Student: The target is a HEPN domain-containing protein from Caulobacteraceae: MTKIRYLGVTDPKAAFETLRPYHRALIALQTKCRPFGTDYLILAAAQKALETAAYHFTRDTAFYSGKPHG

The starting antibody Fv is: VH: QVQLQQSGPRLVRPSQTLSLTCAISGDSVSNSDNMWSWIRQSPSRGLEWLGRTWYRYRWRDDYAVSVKSRITVNPDTSRNQFTLQLNSVTPEDTALYYCARLSADLLIIPTIEEYWGQGTLVTVSS VL: QSALTQPASVSGSPGQSITISCTGTSSDDERYFGASWYQQHPDKAPKVLLYEDSMRASGVSSRFSGSKSGNTASLTISGLQAEDQADYHCSSDTSSNQVVFGGGTKLTVL

Structure prediction before any mutation:
Amino acid sequence: MTKIRYLGVTDPKAAFETLRPYHRALIALQTKCRPFGTDYLILAAAQKALETAAYHFTRDTAFYSGKPHG
Amino acid sequence: QVQLQQSGPRLVRPSQTLSLTCAISGDSVSNSDNMWSWIRQSPSRGLEWLGRTWYRYRWRDDYAVSVKSRITVNPDTSRNQFTLQLNSVTPEDTALYYCARLSADLLIIPTIEEYWGQGTLVTVSS
Amino acid sequence: QSALTQPASVSGSPGQSITISCTGTSSDDERYFGASWYQQHPDKAPKVLLYEDSMRASGVSSRFSGSKSGNTASLTISGLQAEDQADYHCSSDTSSNQVVFGGGTKLTVL
Repeated sequence: MTKIRYLGVTDPKAAFETLRPYHRALIALQTKCRPFGTDYLILAAAQKALETAAYHFTRDTAFYSGKPHG
Repeated sequence: QVQLQQSGPRLVRPSQTLSLTCAISGDSVSNSDNMWSWIRQSPSRGLEWLGRTWYRYRWRDDYAVSVKSRITVNPDTSRNQFTLQLNSVTPEDTALYYCARLSADLLIIPTIEEYWGQGTLVTVSS
Repeated sequence: QSALTQPASVSGSPGQSITISCTGTSSDDERYFGASWYQQHPDKAPKVLLYEDSMRASGVSSRFSGSKSGNTASLTISGLQAEDQADYHCSSDTSSNQVVFGGGTKLTVL
């Protein structure tokens, strides 16, 4: 009988730290768009999805607003 | 069930500062999915946008050119409200003042809802 | 004077369609983006119908539709009903980070 193993994200803070430059880029792109226009909202949705994932794994609601982790 | 409740004086003397408050219930003023605005309406000028504020990384704002030197819109997270301050008022500032919440739903395809407060009629006269 | 021009009034009979225009009166340096349309009944706050030229706000009947060509946005109301009698306002963002409103259009339903 074959078992499938899913080990998960074993070092969540380190893993989600690698995504910090993309989080910053999403904010920077939004600041170039009309606030709450279509382009802004699509980028805001991408930012929110990343923040939700970061919270799910790190349990830190302010992961990307805090200082970088190692 | 987000609600906007406006308050503030209904009569202001010329040269004074007009201050209005928009209290929010059912959501947070600091929720980055919201944009907060002040708009006024008068028979002579119709609807006139005054300014907006929103949180994205930091608090941001845009103000109408016609009032930019006299206006401030201030979010207050501790009281869950945002305020309009308009300095050096004249009778031309007499109008019905509205606050408004524009909110985004970002779960799948972004959509917008927009709700306006009940309005506060402000008269500027001696 | 309003930066967006709307007709002062329009009228129609129940069941008909009407269109309200909203045209930018810009200098050569201004551009207009993201037209919105609002319905305002007497003594009530405006209610958003459309945003971003043609997107219908939640709960708004498909009888309301919008389009934009050049600097002119249009609101079309099909199947007119008595409750559609109201003031209609357009607004737009500008290339100078402003929001501007039209002068408003009074719709009368016979």

All structures and binding outcomes here are computed rather than measured.

The first step is heavy-chain Arg56Leu, numbering each chain sequentially. The arginine packs against and hydrogen-bonds to target Gln30 and Tyr40. What is the predicted consequence for engagement?

Tutor: Probably stronger engagement, so this becomes the baseline. Leucine contacts both residues and adds target Ile27, while heavy-chain Arg60 loosens from target Thr31. Nonpolar packing seems to suit this patch better than hydrogen bonding.

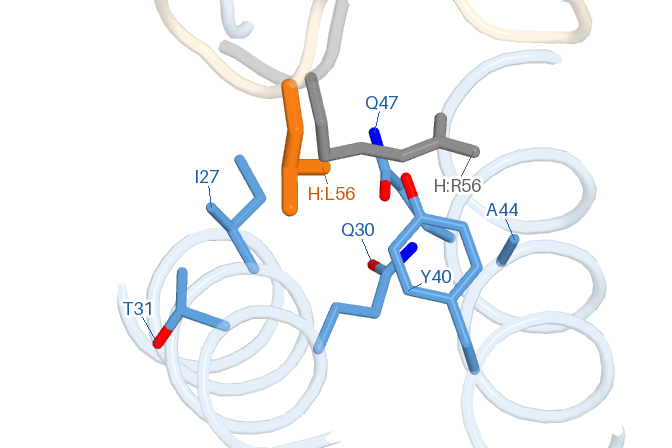
Heavy-chain Arg56Leu, with the old side chain gray, the new one orange, and target residues including Ile27, Gln30 and Tyr40 blue. The close-ups each come from a single predicted structure, whose polar contacts are dashed; the text follows the consensus of the predictions, so the two can differ.

Student: Heavy-chain Met35 rests against target Phe36. Does Met35Tyr impair predicted binding?

Tutor: Yes, it is predicted to, so methionine stays. Tyrosine cannot be placed reliably, which leaves the cause uncertain.

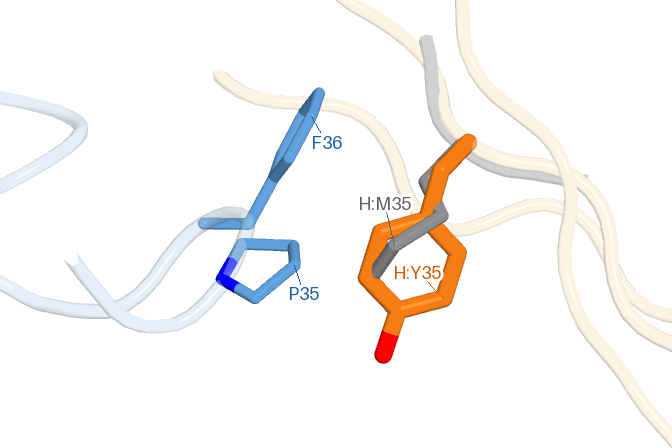
Heavy-chain Met35Tyr beside target Pro35 and Phe36.

Student: Heavy-chain Arg60 now grazes target Thr31. With Arg60Thr, would the modelled hold be firmer?

Tutor: No, less firm in the model, and the baseline stands. There is no dependable structure, and so faint a contact hardly explains the loss.

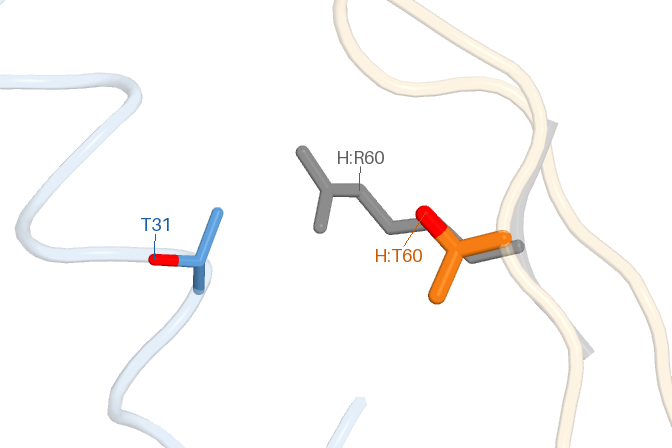
Heavy-chain Arg60Thr near target Thr31.

Student: Light-chain Phe33 lies against target Arg34. If we make Phe33Glu, do we lose predicted affinity?

Tutor: No, predicted affinity rises, and the mutation is kept. Glutamate preserves the packing and adds a salt bridge to that arginine, so charge pairing is the likely benefit.

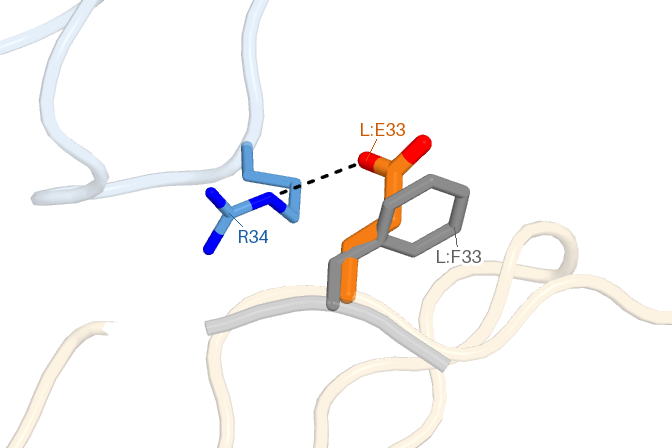
Light-chain Phe33Glu with target Arg34.

Student: Heavy-chain Leu107 only brushes target Ala45. Predict the consequence of Leu107Gly.

Tutor: Probably much stronger engagement, giving a new baseline. Glycine makes no lasting target contact, and light-chain Glu52 loses a hydrogen bond to the backbone of target Thr38. The contacts don't explain the gain; perhaps glycine lets the loop settle more comfortably.

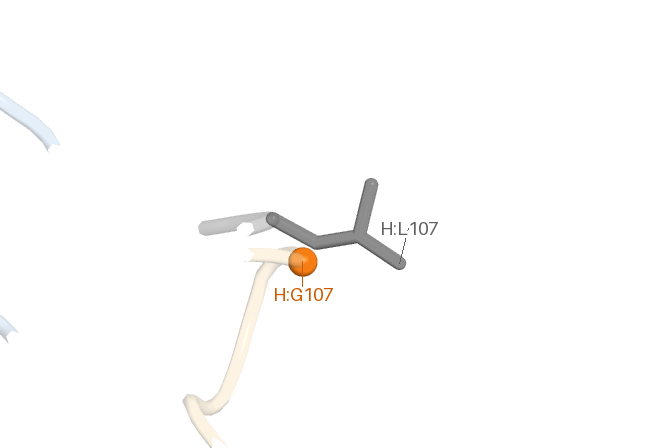
The site of heavy-chain Leu107Gly.

Student: Heavy-chain Trp54 covers target Pro35 and Phe36. Does Trp54Leu impair binding in the model?

Tutor: Yes, predicted binding is severely impaired, so we keep the baseline. Leucine reaches only the proline, and heavy-chain Ala104 and Leu106 lose target Leu41. Light-chain Glu52 regains its hydrogen bond and light-chain Asp93 forms a salt bridge with target Arg34, but these apparently cannot replace a broad aromatic face.

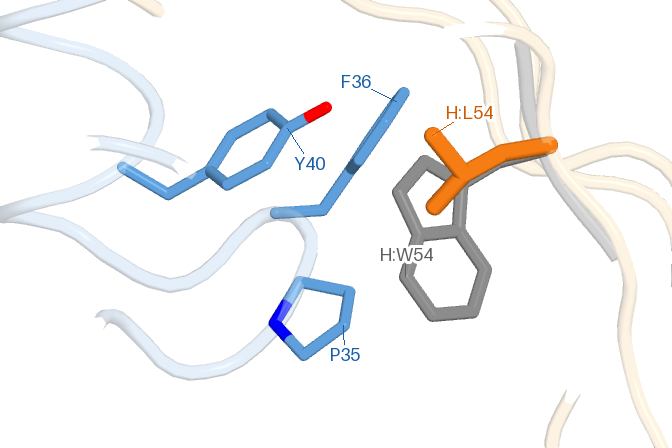
Heavy-chain Trp54Leu with target Pro35, Phe36 and Tyr40.

Student: The next step combines heavy-chain Asp33Met, Trp54Tyr, Tyr55Phe and Tyr57Ser. Asp33 skims target Phe36 and Lys48, Trp54 covers target Pro35 and Phe36, and Tyr57 meets target Ile27. Tyr55 lies along target Gly66, Lys67 and Pro68, hydrogen-bonding to the glycine's backbone. Would the expected hold be firmer?

Tutor: Yes, firmer by prediction, and all four carry forward. Tyr54 keeps the tryptophan's partners and adds target Tyr40. The others touch the target lightly: Met33 at Phe36, Ala44 and Lys48, Phe55 at Tyr40, and Ser57 at Ile27. The added aromatic packing may help, but no single mutation can be credited.

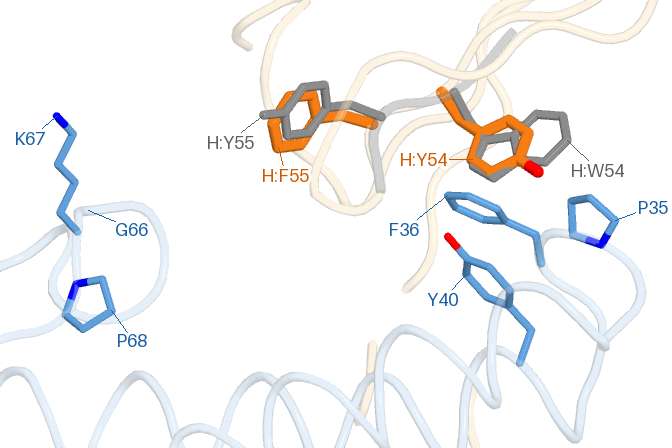
Heavy-chain Trp54Tyr and Tyr55Phe with target Pro35, Phe36, Tyr40 and Gly66 to Pro68.

Student: Heavy-chain Arg60 sits just within reach of target Ile27 and Thr31. Does Arg60Tyr cost predicted affinity?

Tutor: Yes, computed affinity falls, so arginine remains. Tyrosine does pack against target Thr31, yet loses ground as threonine does. Arginine may contribute something the contacts miss, such as its charge.

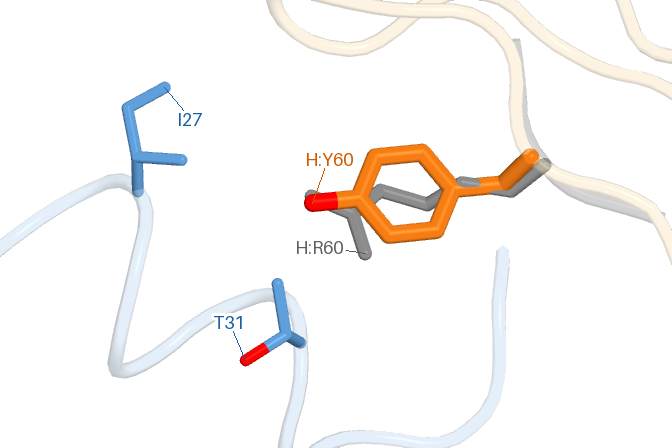
Heavy-chain Arg60Tyr near target Ile27 and Thr31.

Student: Heavy-chain Ile112 lightly contacts target Phe36 and Leu41. What should we expect from Ile112Leu?

Tutor: Probably no change in engagement, and the baseline stays. Leucine settles against target Leu41, but exchanging such similar side chains seems to add little.

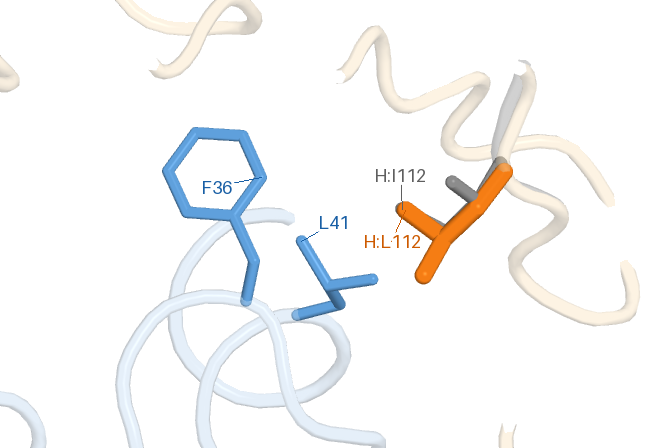
Heavy-chain Ile112Leu beside target Phe36 and Leu41.

Student: Heavy-chain Ser57 grazes target Ile27. Is Ser57Asn expected to impair binding?

Tutor: No, predicted binding is about the same, and serine is retained. Asparagine makes fuller contact with that isoleucine, apparently without much benefit.

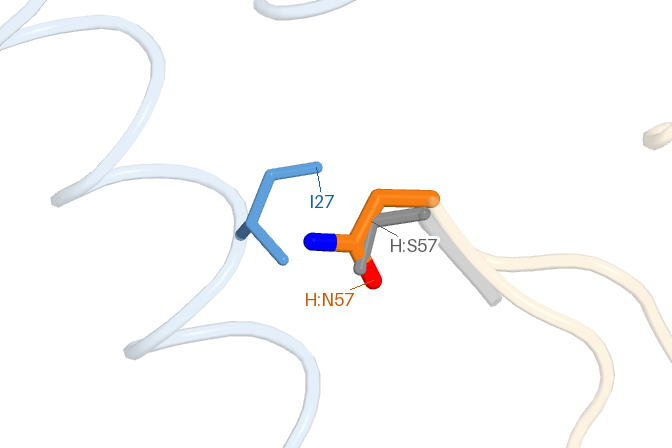
Heavy-chain Ser57Asn next to target Ile27.

Student: Now take heavy-chain Met33Leu, Met35Val and Leu56Met with light-chain Glu52Tyr. Met33 brushes target Phe36, Ala44 and Lys48, and Met35 rests on target Phe36. Leu56 contacts target Ile27, Gln30 and Tyr40, while Glu52 pairs with target Arg34. Would the modelled grip tighten?

Tutor: No, it is predicted to be far weaker, and none is kept. Leu33 still brushes target Phe36, and Val35 packs there. Met56 trades target Ile27 for Thr31, leaving the isoleucine to heavy-chain Ser57. Light-chain Tyr52 meets target Gly37 and Thr38 and hydrogen-bonds to the Phe36 backbone, but the salt bridge is gone. Heavy-chain Ser32 and Tyr54 also lose target Lys48 and Tyr40, respectively. Any of these losses could contribute.

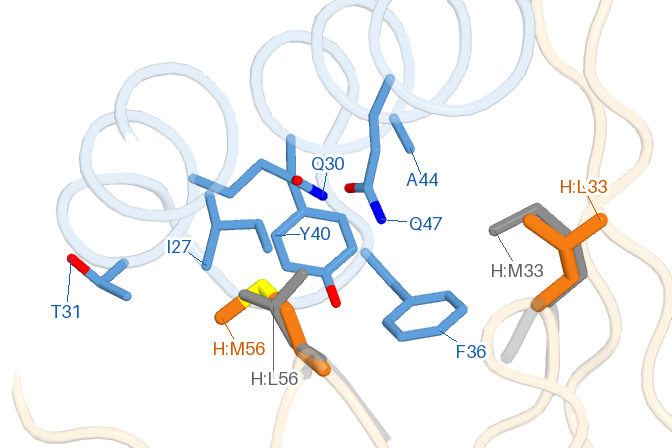
Heavy-chain Leu56Met and Met33Leu with target residues including Ile27, Gln30, Phe36 and Tyr40.

Student: Heavy-chain Tyr54 spans target Pro35, Phe36 and Tyr40. If we make Tyr54Leu, do we lose computed affinity?

Tutor: Yes, predicted affinity falls sharply, so tyrosine stays. Leucine keeps the first two contacts but misses target Tyr40. Heavy-chain Met35 gains target Pro35, and light-chain Asp93 pairs with target Arg34. Leucine fares badly against both tryptophan and tyrosine, suggesting this position needs an aromatic ring.

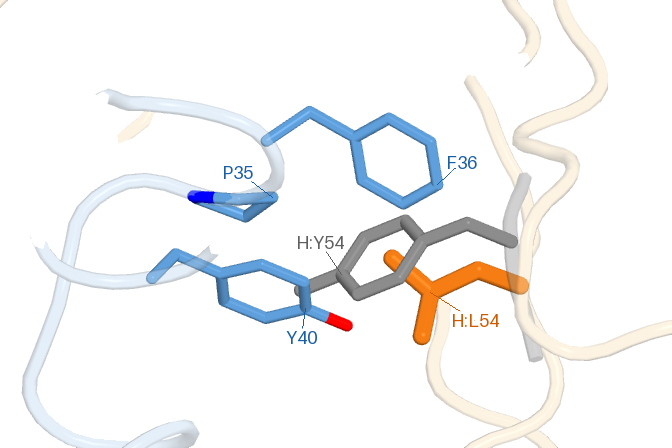
Heavy-chain Tyr54Leu with target Pro35, Phe36 and Tyr40.

Student: Heavy-chain Ser32 hydrogen-bonds to target Lys48. Predict the effect of Ser32Ala.

Tutor: Engagement probably stays level, and the baseline is unchanged. Alanine gives up the bond and merely skims target Phe36, so that bond looks dispensable.

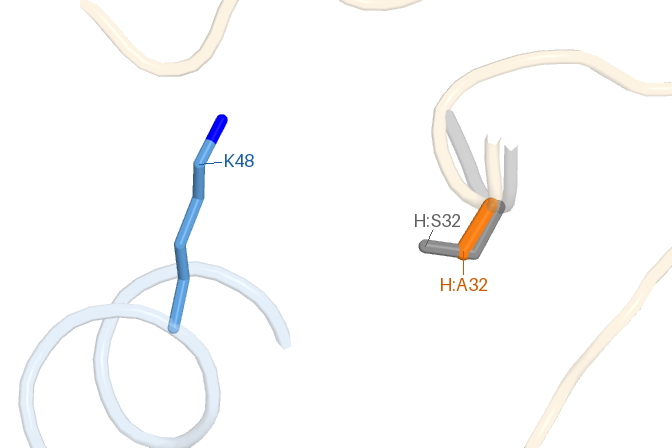
Heavy-chain Ser32Ala near target Lys48.

Student: Consider heavy-chain Leu106Tyr and Pro110Ile with light-chain Gly34Tyr and Glu52Leu. Leu106 lies across target Leu41, Ala44, Ala45 and Lys48, and Pro110 against target Leu41 and Ile42. Gly34 grazes target Arg34, the salt-bridge partner of Glu52. Is modelled binding impaired?

Tutor: Yes, the predicted loss is large, and the set is dropped. Tyr106 loses target Leu41, Ile110 loses target Ile42, and Leu52 exchanges the salt bridge for contact with target Gly37. Heavy-chain Leu56 and Ala104 lose target Tyr40 and Leu41, respectively. Gains, including light-chain Tyr34 against target Arg34, Gly37 and Thr38, seem unable to compensate, though the blame cannot be divided.

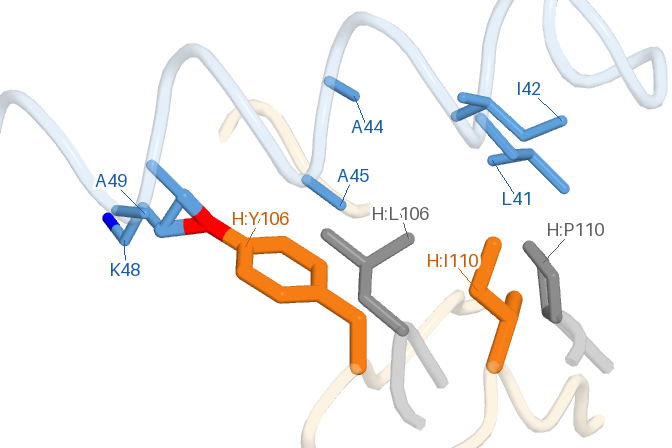
Heavy-chain Leu106Tyr and Pro110Ile with target residues including Leu41, Ile42, Ala45 and Lys48.

Student: Light-chain Glu52 pairs with target Arg34. With Glu52Ile alone, would the predicted hold be firmer?

Tutor: No, less firm in the model, so glutamate remains. Isoleucine only brushes target Thr38. This single mutation suggests the salt bridge matters, and its loss may also hurt both combinations that remove it.

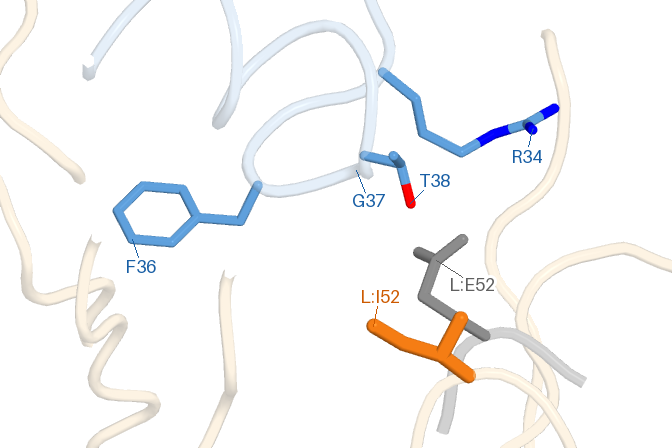
Light-chain Glu52Ile with target Arg34, Phe36, Gly37 and Thr38.

Student: Take heavy-chain Met33Phe, Arg52Ser, Ser57Arg and Leu102Glu. Met33 skims target Phe36, Ala44 and Lys48, and Ser57 target Ile27. Arg52 and Leu102 press against target Pro35 and Phe36, respectively. Do we lose predicted affinity?

Tutor: Yes, computed affinity drops steeply, and the baseline holds. Phe33 packs against target Ala44, Gln47 and Lys48, but Ser52 has no stable contact, Arg57 approaches the like-charged target Arg24, and Glu102 scarcely reaches target Phe36. Among other shifts, heavy-chain Ala104 loses target Phe36 and Leu41. Repulsion and lost nonpolar packing are plausible causes, though neither is isolated.

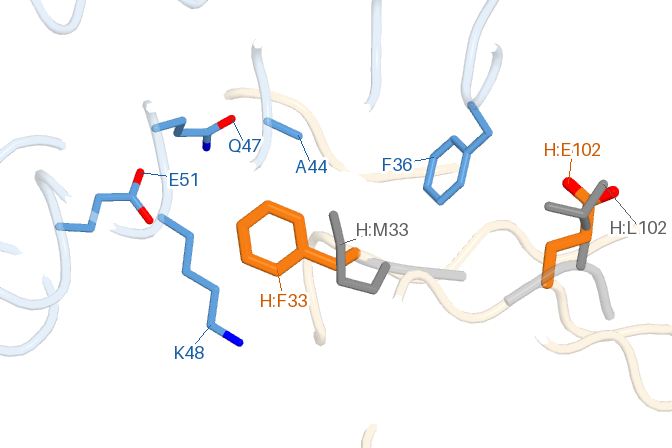
Heavy-chain Met33Phe and Leu102Glu with target residues including Phe36, Ala44, Gln47 and Lys48.

Student: Heavy-chain Leu56 nestles among target Ile27, Gln30 and Tyr40. What is the prediction for Leu56His?

Tutor: Probably weaker engagement, so leucine stays. Histidine packs against target Ile27 and Gln30 and hydrogen-bonds to target Tyr40 and the Ile27 backbone, while heavy-chain Tyr54 loses target Tyr40. As with arginine, polar bonds here seem worth less than leucine's fit.

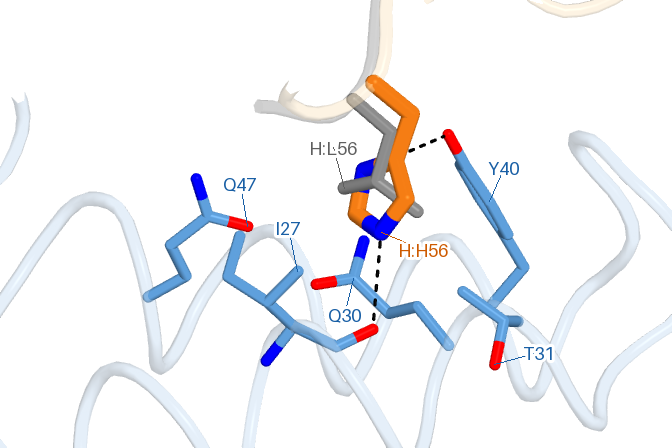
Heavy-chain Leu56His with target residues including Ile27, Gln30 and Tyr40.

Student: Which design is best overall?

Tutor: The one carrying heavy-chain Asp33Met, Trp54Tyr, Tyr55Phe, Arg56Leu, Tyr57Ser and Leu107Gly with light-chain Phe33Glu. It has a confidently modelled interface and is predicted to bind far better than the start: VH: QVQLQQSGPRLVRPSQTLSLTCAISGDSVSNSMNMWSWIRQSPSRGLEWLGRTYFLSRWRDDYAVSVKSRITVNPDTSRNQFTLQLNSVTPEDTALYYCARLSADLGIIPTIEEYWGQGTLVTVSS VL: QSALTQPASVSGSPGQSITISCTGTSSDDERYEGASWYQQHPDKAPKVLLYEDSMRASGVSSRFSGSKSGNTASLTISGLQAEDQADYHCSSDTSSNQVVFGGGTKLTVL

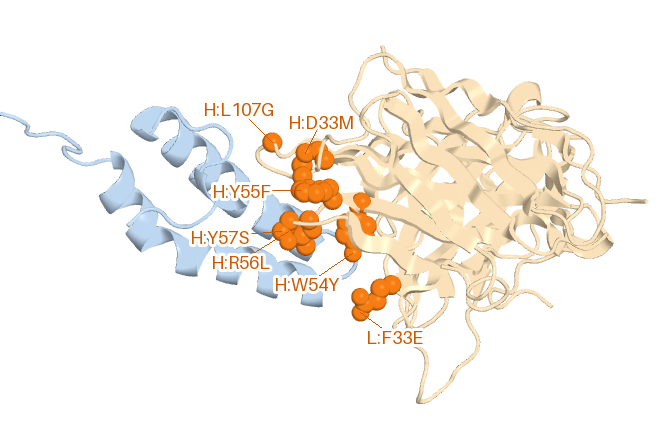
The final complex, with the target pale blue, the binder pale orange and side chains that differ from the start as orange spheres.

Student: What does this target want from a binder?

Tutor: The predictions favor an aromatic ring at heavy-chain 54, over target Pro35, Phe36 and Tyr40, and leucine at heavy-chain 56, against target Ile27, Gln30 and Tyr40. They favor glutamates at light-chain 33 and 52 to pair with target Arg34. Heavy-chain Met35, Leu102, Ala104, Leu106 and Pro110 provide nonpolar cover for target Phe36 and the helix around Leu41, although only Met35 is tested alone. Heavy-chain Gly107 and Arg60 are preferred for reasons the contacts leave open.

They disfavor leucine at heavy-chain 54, arginine or histidine at heavy-chain 56, tyrosine at heavy-chain 35, and removing the charge at light-chain 52.